# Tuning a nanobody against a GNAT family N-acetyltransferase

The target, a GNAT family N-acetyltransferase from Bacillaceae: MLFQIVNLFPIIAEIDGKPASISGMALFKRPPYPENPQGLEAYILNMYTLPEYRGKGLAGKLLECCIEESKQSGVKRIWLHATEAGEPLYAKMGFIKKNNEMEKFLQEGSKESTPSIQ

The starting binder, a 118-residue nanobody: QVQLVESGGGLVQAGGSLRLSCVVSGSISSIYFAGWYRQAPGKQRELVAAILNEGITAYVDSVKGRFTISKDNAKKTVYLQMNSLKPEDTADYFCNLDSTPNGESNVWGQGTQVTVSS

Here is the predicted structure of the unmutated complex.
Amino acid sequence: MLFQIVNLFPIIAEIDGKPASISGMALFKRPPYPENPQGLEAYILNMYTLPEYRGKGLAGKLLECCIEESKQSGVKRIWLHATEAGEPLYAKMGFIKKNNEMEKFLQEGSKESTPSIQ
Amino acid sequence: QVQLVESGGGLVQAGGSLRLSCVVSGSISSIYFAGWYRQAPGKQRELVAAILNEGITAYVDSVKGRFTISKDNAKKTVYLQMNSLKPEDTADYFCNLDSTPNGESNVWGQGTQVTVSS
Repeated sequence: MLFQIVNLFPIIAEIDGKPASISGMALFKRPPYPENPQGLEAYILNMYTLPEYRGKGLAGKLLECCIEESKQSGVKRIWLHATEAGEPLYAKMGFIKKNNEMEKFLQEGSKESTPSIQ
Repeated sequence: QVQLVESGGGLVQAGGSLRLSCVVSGSISSIYFAGWYRQAPGKQRELVAAILNEGITAYVDSVKGRFTISKDNAKKTVYLQMNSLKPEDTADYFCNLDSTPNGESNVWGQGTQVTVSS
């Protein structure tokens, strides 16, 4: 039985000791697979640069901080959901767009069905 | 067409508490970023607390442990609970909101005055 542990915390880029750009990062563990034998992943939530600090490359620096924190945590895979506006930045930073994910939102009363296929 | 209305400011003795509210009106389906800023006379407006779409929060050091930002999506309202108030917290407090990750829909409220007497 594998346990999923979720830690959710902010990553903050500062200028002169004041917050300038903010993101969230979640660490979680999933069943291992060949590319990630430990099953440790990081998901980057929300990236927002405060209006007074825009145009200074802070979103890129913030993403670098997320990547560095992930490396120090032993993470093998970092992922996020990008807006169209953010895609050029993420591509420059080495993220690859993947189109093969599928999702289903479960309704009340349907949560008891569990796929047994692995 | 989005408007922000702050309330809850006033005069309070040091050590006291206030709860600021920021009610969002108009056609907005989600809050990507919300922040409380403050501006004392003769000083620059500074971020106090921020909350992102998934509930990630950030605070400046001077208010950590005393102030709590939160939101109620059903009421389209953002709150700032201010405890253990100090005279240096005296300022106009402004709500700032953005419905987009890129800052293009950023909106400010008109502010509410908080005065903390010794």

The target site combines a largely nonpolar strand surface, including L8, P10, P19, I22 and L45, with a loop region spanning N46 to R54. Numbering runs sequentially along each chain, not by an antibody scheme, and every mutation is in the binder. All structures and outcomes here come from computer models judged at the interface, not from measurements.

## CDR2 and the neighbouring loops

Mutant 1 is I56->T/T100->Y. Binder I56 rests on target L8, P10 and G24, while T100 grazes target Y48. Does this pair strengthen the binder's hold on the target?

Prediction: No, modelled binding stays roughly where it was, and the parent sequence is kept. T56 retains target P10 and G24 but loses L8, and Y100 still only grazes target Y48. Threonine may be tolerated because it branches as isoleucine does.

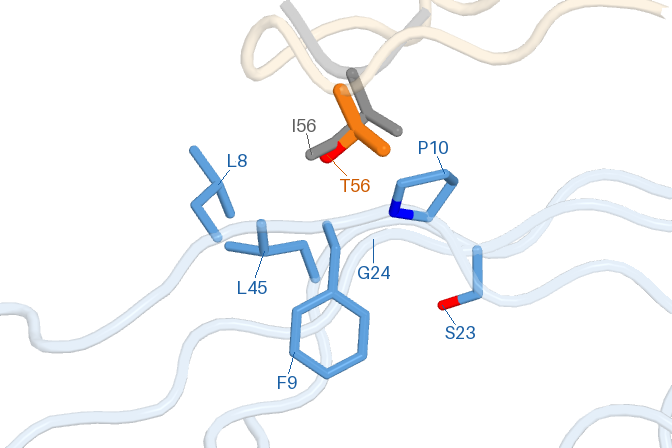
I56->T, with the old side chain gray, the new one orange, and target residues including L8, P10 and G24 blue. The close-ups each come from a single predicted structure, whose polar contacts are dashed; the text follows the consensus of the predictions, so the two can differ.

Mutant 2 is Y32->R/I56->A. Binder Y32, in CDR1, lies against target N46 and Y48 and hydrogen-bonds to the backbone of target M47, while I56 covers target L8, P10 and G24. Does this mutant lose or gain affinity?

Prediction: It loses a great deal of predicted affinity and cannot be placed confidently on the target. Losing the aromatic ring, shrinking the nonpolar contact, or both could be responsible.

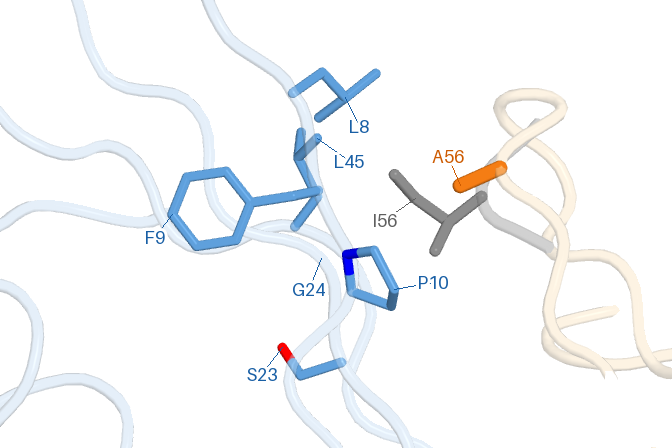
I56->A, overlaid on the parent's pose near target L8, P10 and G24.

Mutant 3 is E54->K. Binder E54, in CDR2, touches target L45 and hydrogen-bonds to target N46. What's the likely effect of reversing its charge?

Prediction: Likely no real change. K54 lies against target L45 and N46 and makes a backbone hydrogen bond with the latter, which suggests that charge matters little here.

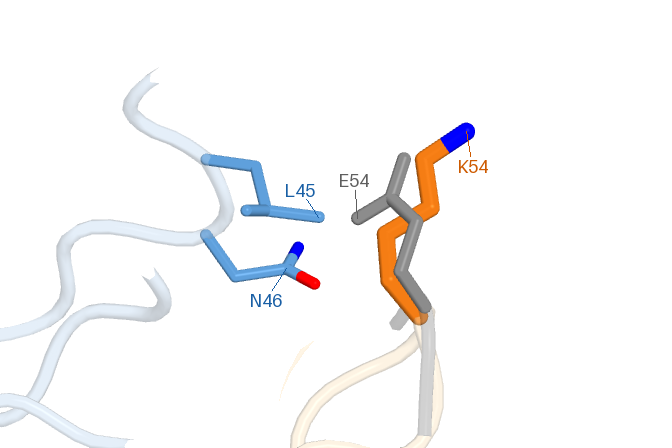
E54->K beside target L45 and N46.

Mutant 4 is A58->F/G103->E. Binder A58, in CDR2, touches target I22, and G103, in CDR3, skims target Y48 and R54. Does the pair weaken binding?

Prediction: No, it strengthens computed binding and becomes the parent sequence. F58 reaches target P10, I12 and P19, while E103 only skims target R54. Binder N106 gains target P51, and binder V60 loses target P19. A ring covering nonpolar surface is a plausible cause, although this pair alone cannot show it.

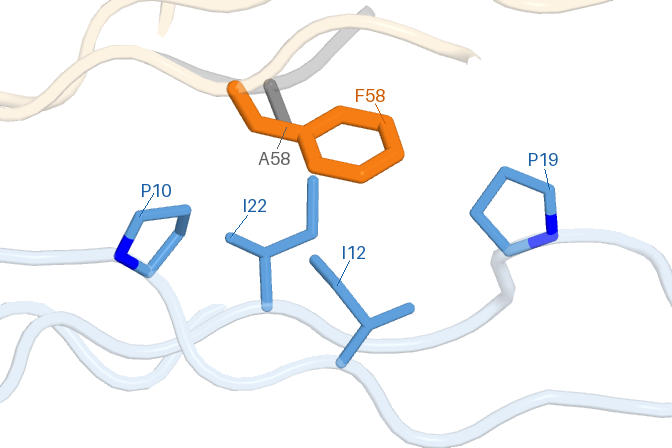
A58->F among target P10, I12, P19 and I22.

## The strand surface and target Y48

Mutant 5 is I56->D. In the new parent sequence, binder I56 sits among target L8, F9, P10, G24 and L45. Is binding increased, decreased or unchanged?

Prediction: Decreased, sharply, with no reliable bound arrangement in the model. Aspartate probably pays heavily to shed its water in a nonpolar patch that offers no compensating charge.

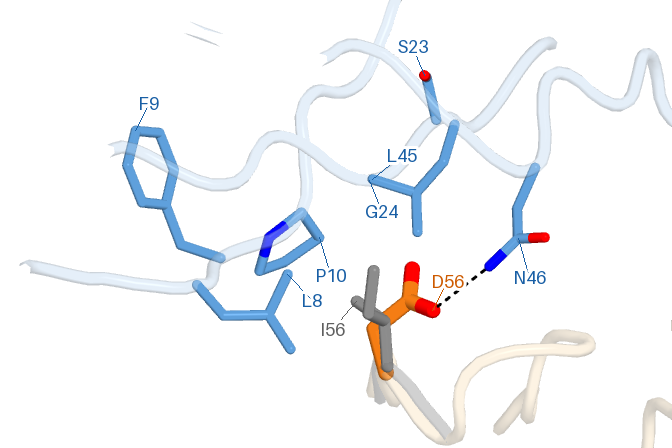
I56->D with target L8, F9, P10, G24 and L45.

Mutant 6 is L52->Y/N53->Q, both in CDR2. Binder L52 presses on target I22, S23 and N46, and N53 just reaches target N46. Do these mutations tighten the binder's hold?

Prediction: No, modelled binding gets much weaker, and the binder's position is uncertain. Tyrosine may be too bulky for the space leucine fills, but the longer glutamine could contribute too.

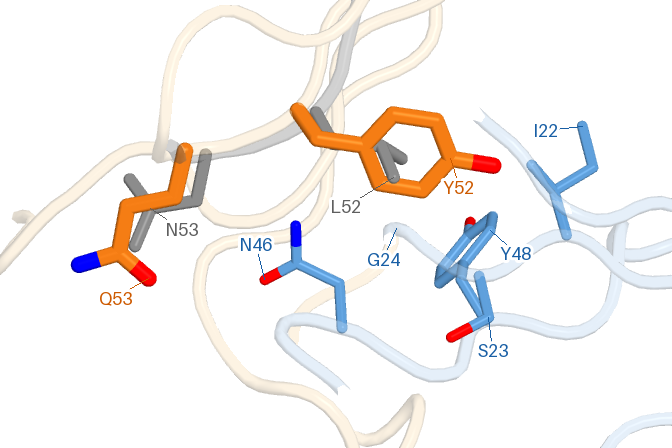
L52->Y/N53->Q near target I22, S23 and N46.

Mutant 7 is F33->V/F58->V. Binder F33, in CDR1, contacts target Y48 and L50, while F58 covers target P10, I12 and P19. Is affinity lost or gained relative to the parent sequence?

Prediction: Much of the expected affinity is lost, and no trustworthy complex emerges. Trading two rings for short side chains presumably removes nonpolar packing, though the pair does not reveal which ring matters more.

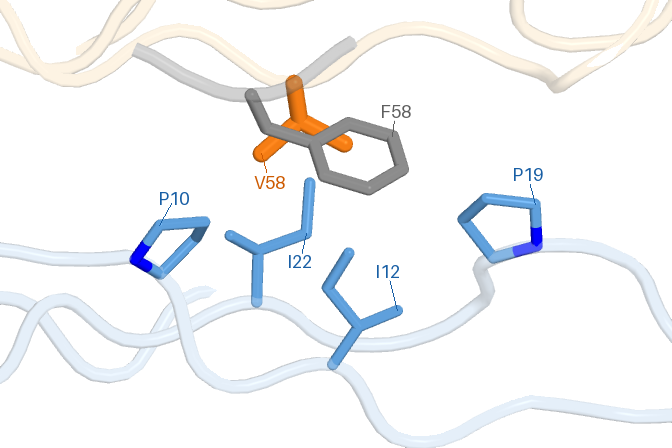
F58->V facing target P10, I12, P19 and I22.

Mutant 8 is I56->Y/D98->W. Binder I56 occupies the patch around target L8, F9 and L45. Binder D98, in CDR3, touches and hydrogen-bonds to target Y48 and forms a salt bridge with target R54. What's the likely effect?

Prediction: Likely a large loss in computed binding, with no dependable pose. Either large ring could crowd the interface, and tryptophan cannot reproduce the carboxylate's polar interactions.

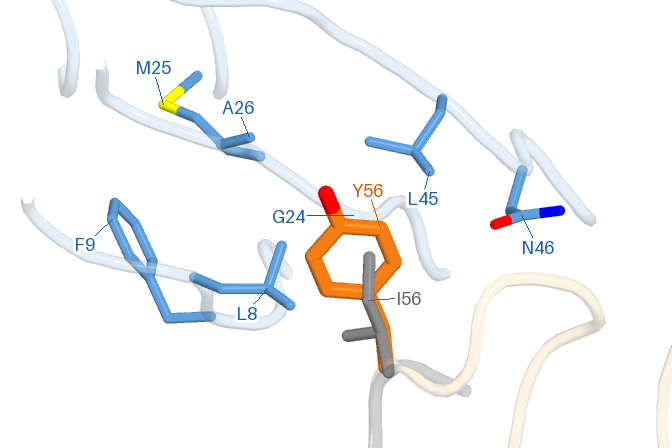
I56->Y, overlaid on the parent's pose near target L8, F9, G24 and L45.

Mutant 9 is N53->L/F58->V. Binder N53 brushes target N46, and F58 lies over target P10, I12 and P19. Does this combination weaken binding?

Prediction: No, predicted binding looks unaffected, and the parent sequence stays. L53 still only brushes target N46. V58 touches target I12, P19 and I22, and binder V60 regains target P19. Since V58 is tolerated here, F33->V becomes the stronger suspect in mutant 7.

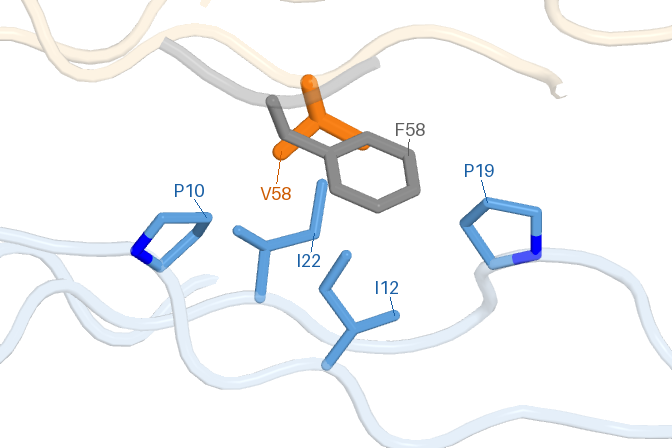
F58->V alongside target P10, I12, P19 and I22.

## The target loop and CDR3

Mutant 10 is Y32->V/D98->V. Both binder residues contact target Y48. Y32 also hydrogen-bonds to the target M47 backbone, and D98 pairs with target R54. Would you classify binding as increased, decreased or unchanged?

Prediction: Greatly decreased in the model, which cannot settle on a placement. Valine's side chain forms no hydrogen bonds, so the polar links to the target loop are probably lost at both positions.

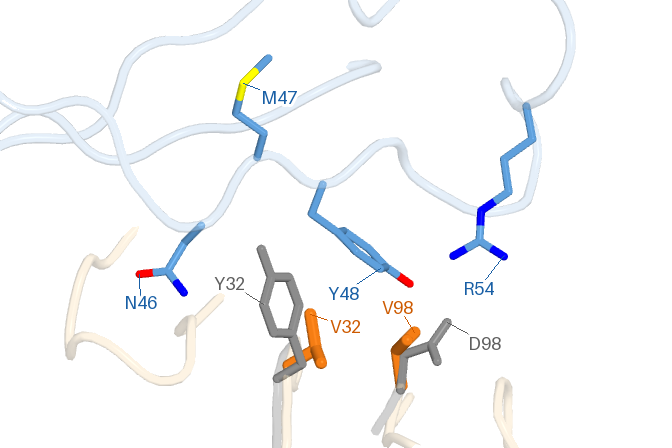
Y32->V/D98->V, overlaid on the parent's pose with target N46, M47, Y48 and R54.

Mutant 11 is T57->M/E103->D. Binder T57, in CDR2, makes marginal contact with target P10, as E103 does with target R54. Does the pair strengthen binding?

Prediction: No, computed binding stays about the same. M57 and D103 keep the same faint contacts, so neither side chain appears to add anything useful.

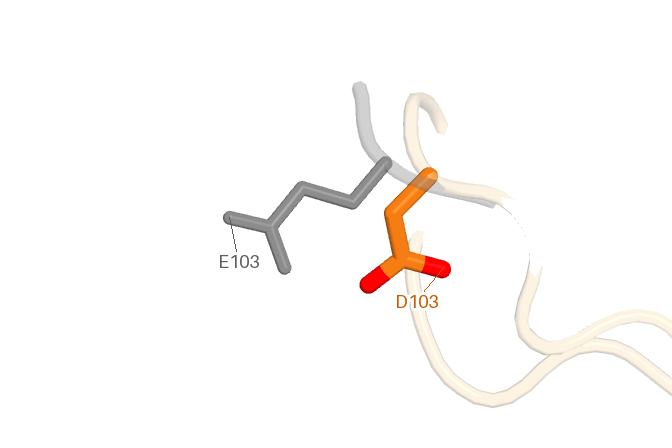
E103->D, with no target residue near enough to be drawn.

Mutant 12 is E103->G, which restores the starting residue. Binder E103 only skims target R54. Could you say whether this loses or gains affinity?

Prediction: It gains predicted affinity and becomes the parent sequence. G103 only skims target Y48 and R54, but binder N102 adds a backbone hydrogen bond with target R54. Binder W108 now meets target P51, and binder F33 meets target I22. Glycine's flexibility may let CDR3 settle closer than either acidic residue allows. A58->F is now the sole change from the start, so it earns the credit for the earlier gain.

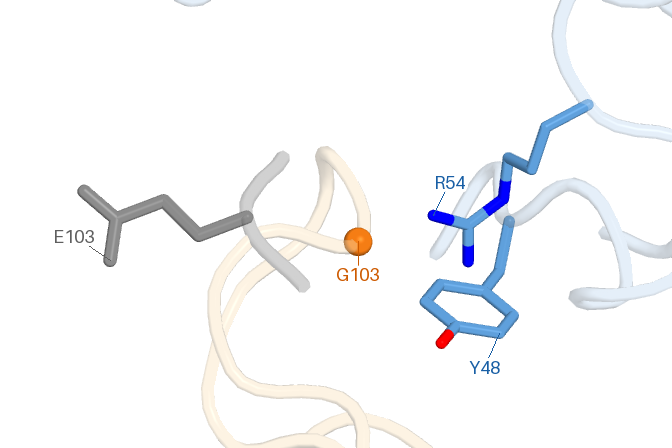
E103->G near target Y48 and R54.

## Across the strands and the loop

Mutant 13 is E54->L/F58->W. Binder E54 touches target L45 and has a backbone hydrogen bond with target N46. F58 now spans target P10, I12, P19 and I22. What effect is likely?

Prediction: Likely no real change. W58 covers the same target residues, and L54 keeps target L45 without the hydrogen bond. Tryptophan seems an adequate substitute for phenylalanine, although the two mutations could offset each other.

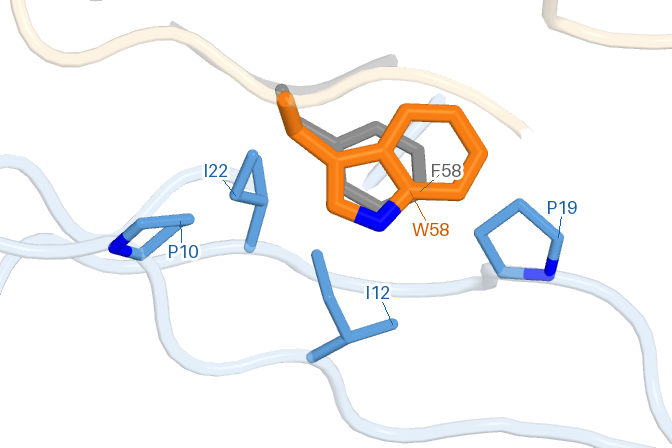
F58->W over target P10, I12, P19 and I22.

Mutant 14 is Y32->W/D98->Q. Binder Y32 lies on target N46 and Y48 and bonds to the target M47 backbone, while D98 hydrogen-bonds to target Y48. Do these mutations weaken binding?

Prediction: Yes, modelled binding falls steeply, and no convincing pose is found. Keeping one residue aromatic and the other polar is not enough, perhaps because the hydrogen bonds need precise geometry. Either mutation could be the cause.

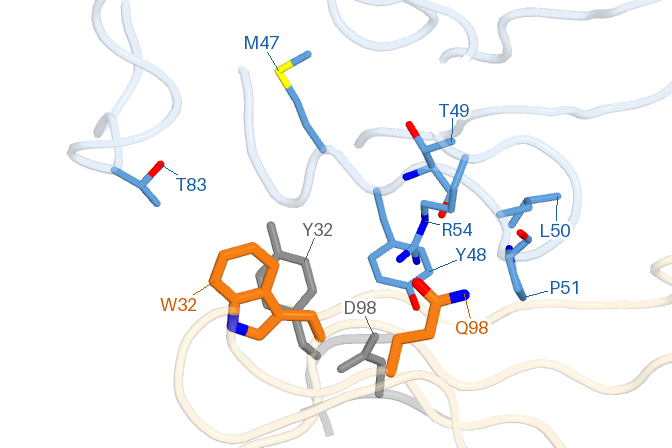
Y32->W/D98->Q, overlaid on the parent's pose near target M47, Y48, L50 and R54.

Mutant 15 is F58->L. The binder's ring at this position covers target P10, I12, P19 and I22. Is binding increased, decreased or unchanged?

Prediction: Decreased in the model. L58 keeps target I12, P19 and I22 but misses P10. Binder F33, L52 and I56 also lose target I22, S23 and L45, respectively. Valine missed target P10 in mutant 9 without a net penalty, so this wider loosening may explain more than the missing ring does.

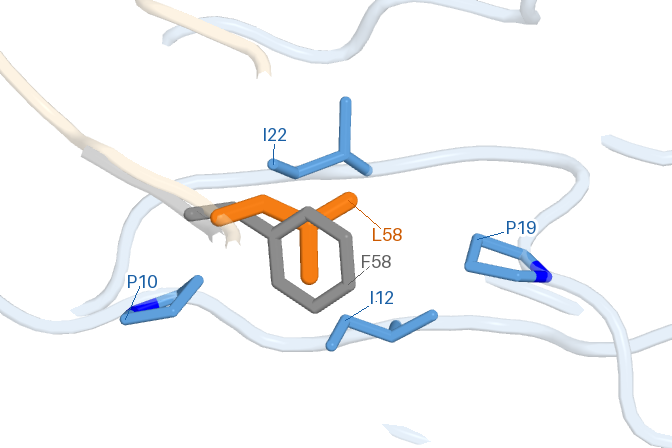
F58->L against target P10, I12, P19 and I22.

Mutant 16 is N53->G/E54->A. Binder N53 grazes target N46, while E54 touches target L45 and makes a backbone hydrogen bond with target N46. Does trimming both strengthen the binder's hold?

Prediction: Yes, it strengthens predicted binding, and both mutations are kept. Binder G53, A54 and Y32 each make a backbone hydrogen bond with target N46, although position 54 gives up target L45. Smaller residues may let the CDR2 backbone approach more closely, but neither mutation is tested alone.

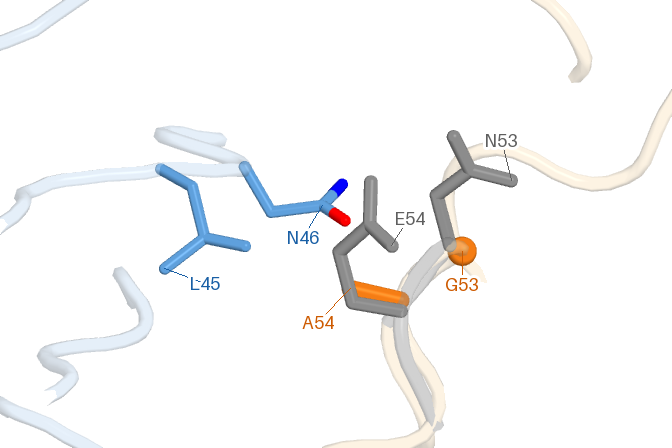
N53->G/E54->A beside target L45 and N46.

## The whole interface

The best design carries N53->G/E54->A/A58->F. It is predicted to bind far better than the start, with moderate confidence in the modelled interface.

Its sequence: QVQLVESGGGLVQAGGSLRLSCVVSGSISSIYFAGWYRQAPGKQRELVAAILGAGITFYVDSVKGRFTISKDNAKKTVYLQMNSLKPEDTADYFCNLDSTPNGESNVWGQGTQVTVSS

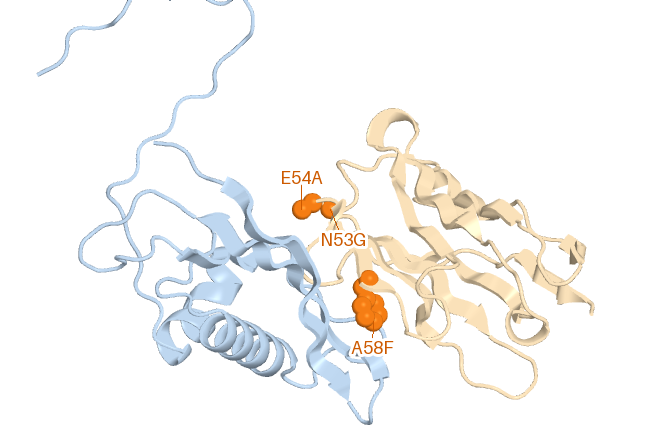
The final complex, with the target pale blue, the binder pale orange and the side chains that differ from the start as orange spheres.

On the target's strands, the predictions favor nonpolar coverage from binder L52, I56 and F58. Within paired mutations, position 56 tolerates threonine, and position 58 tolerates tryptophan or valine. Aspartate at 56 and leucine at 58 are each disfavored on their own. Alanine at 56 and tyrosine at 52 or 56 deserve caution, since they appear only in pairs that fare very poorly.

Around target M47 and Y48, the predictions favor keeping the aromatic rings of binder Y32 and F33 and the hydrogen-bonding carboxylate of binder D98. Every mutant that replaces one of them fares far worse, though always with a second mutation present.

Near target N46 and R54, the predictions favor small residues that appear to leave room for backbone hydrogen bonds: binder G53 together with A54, and glycine rather than an acidic side chain at binder position 103.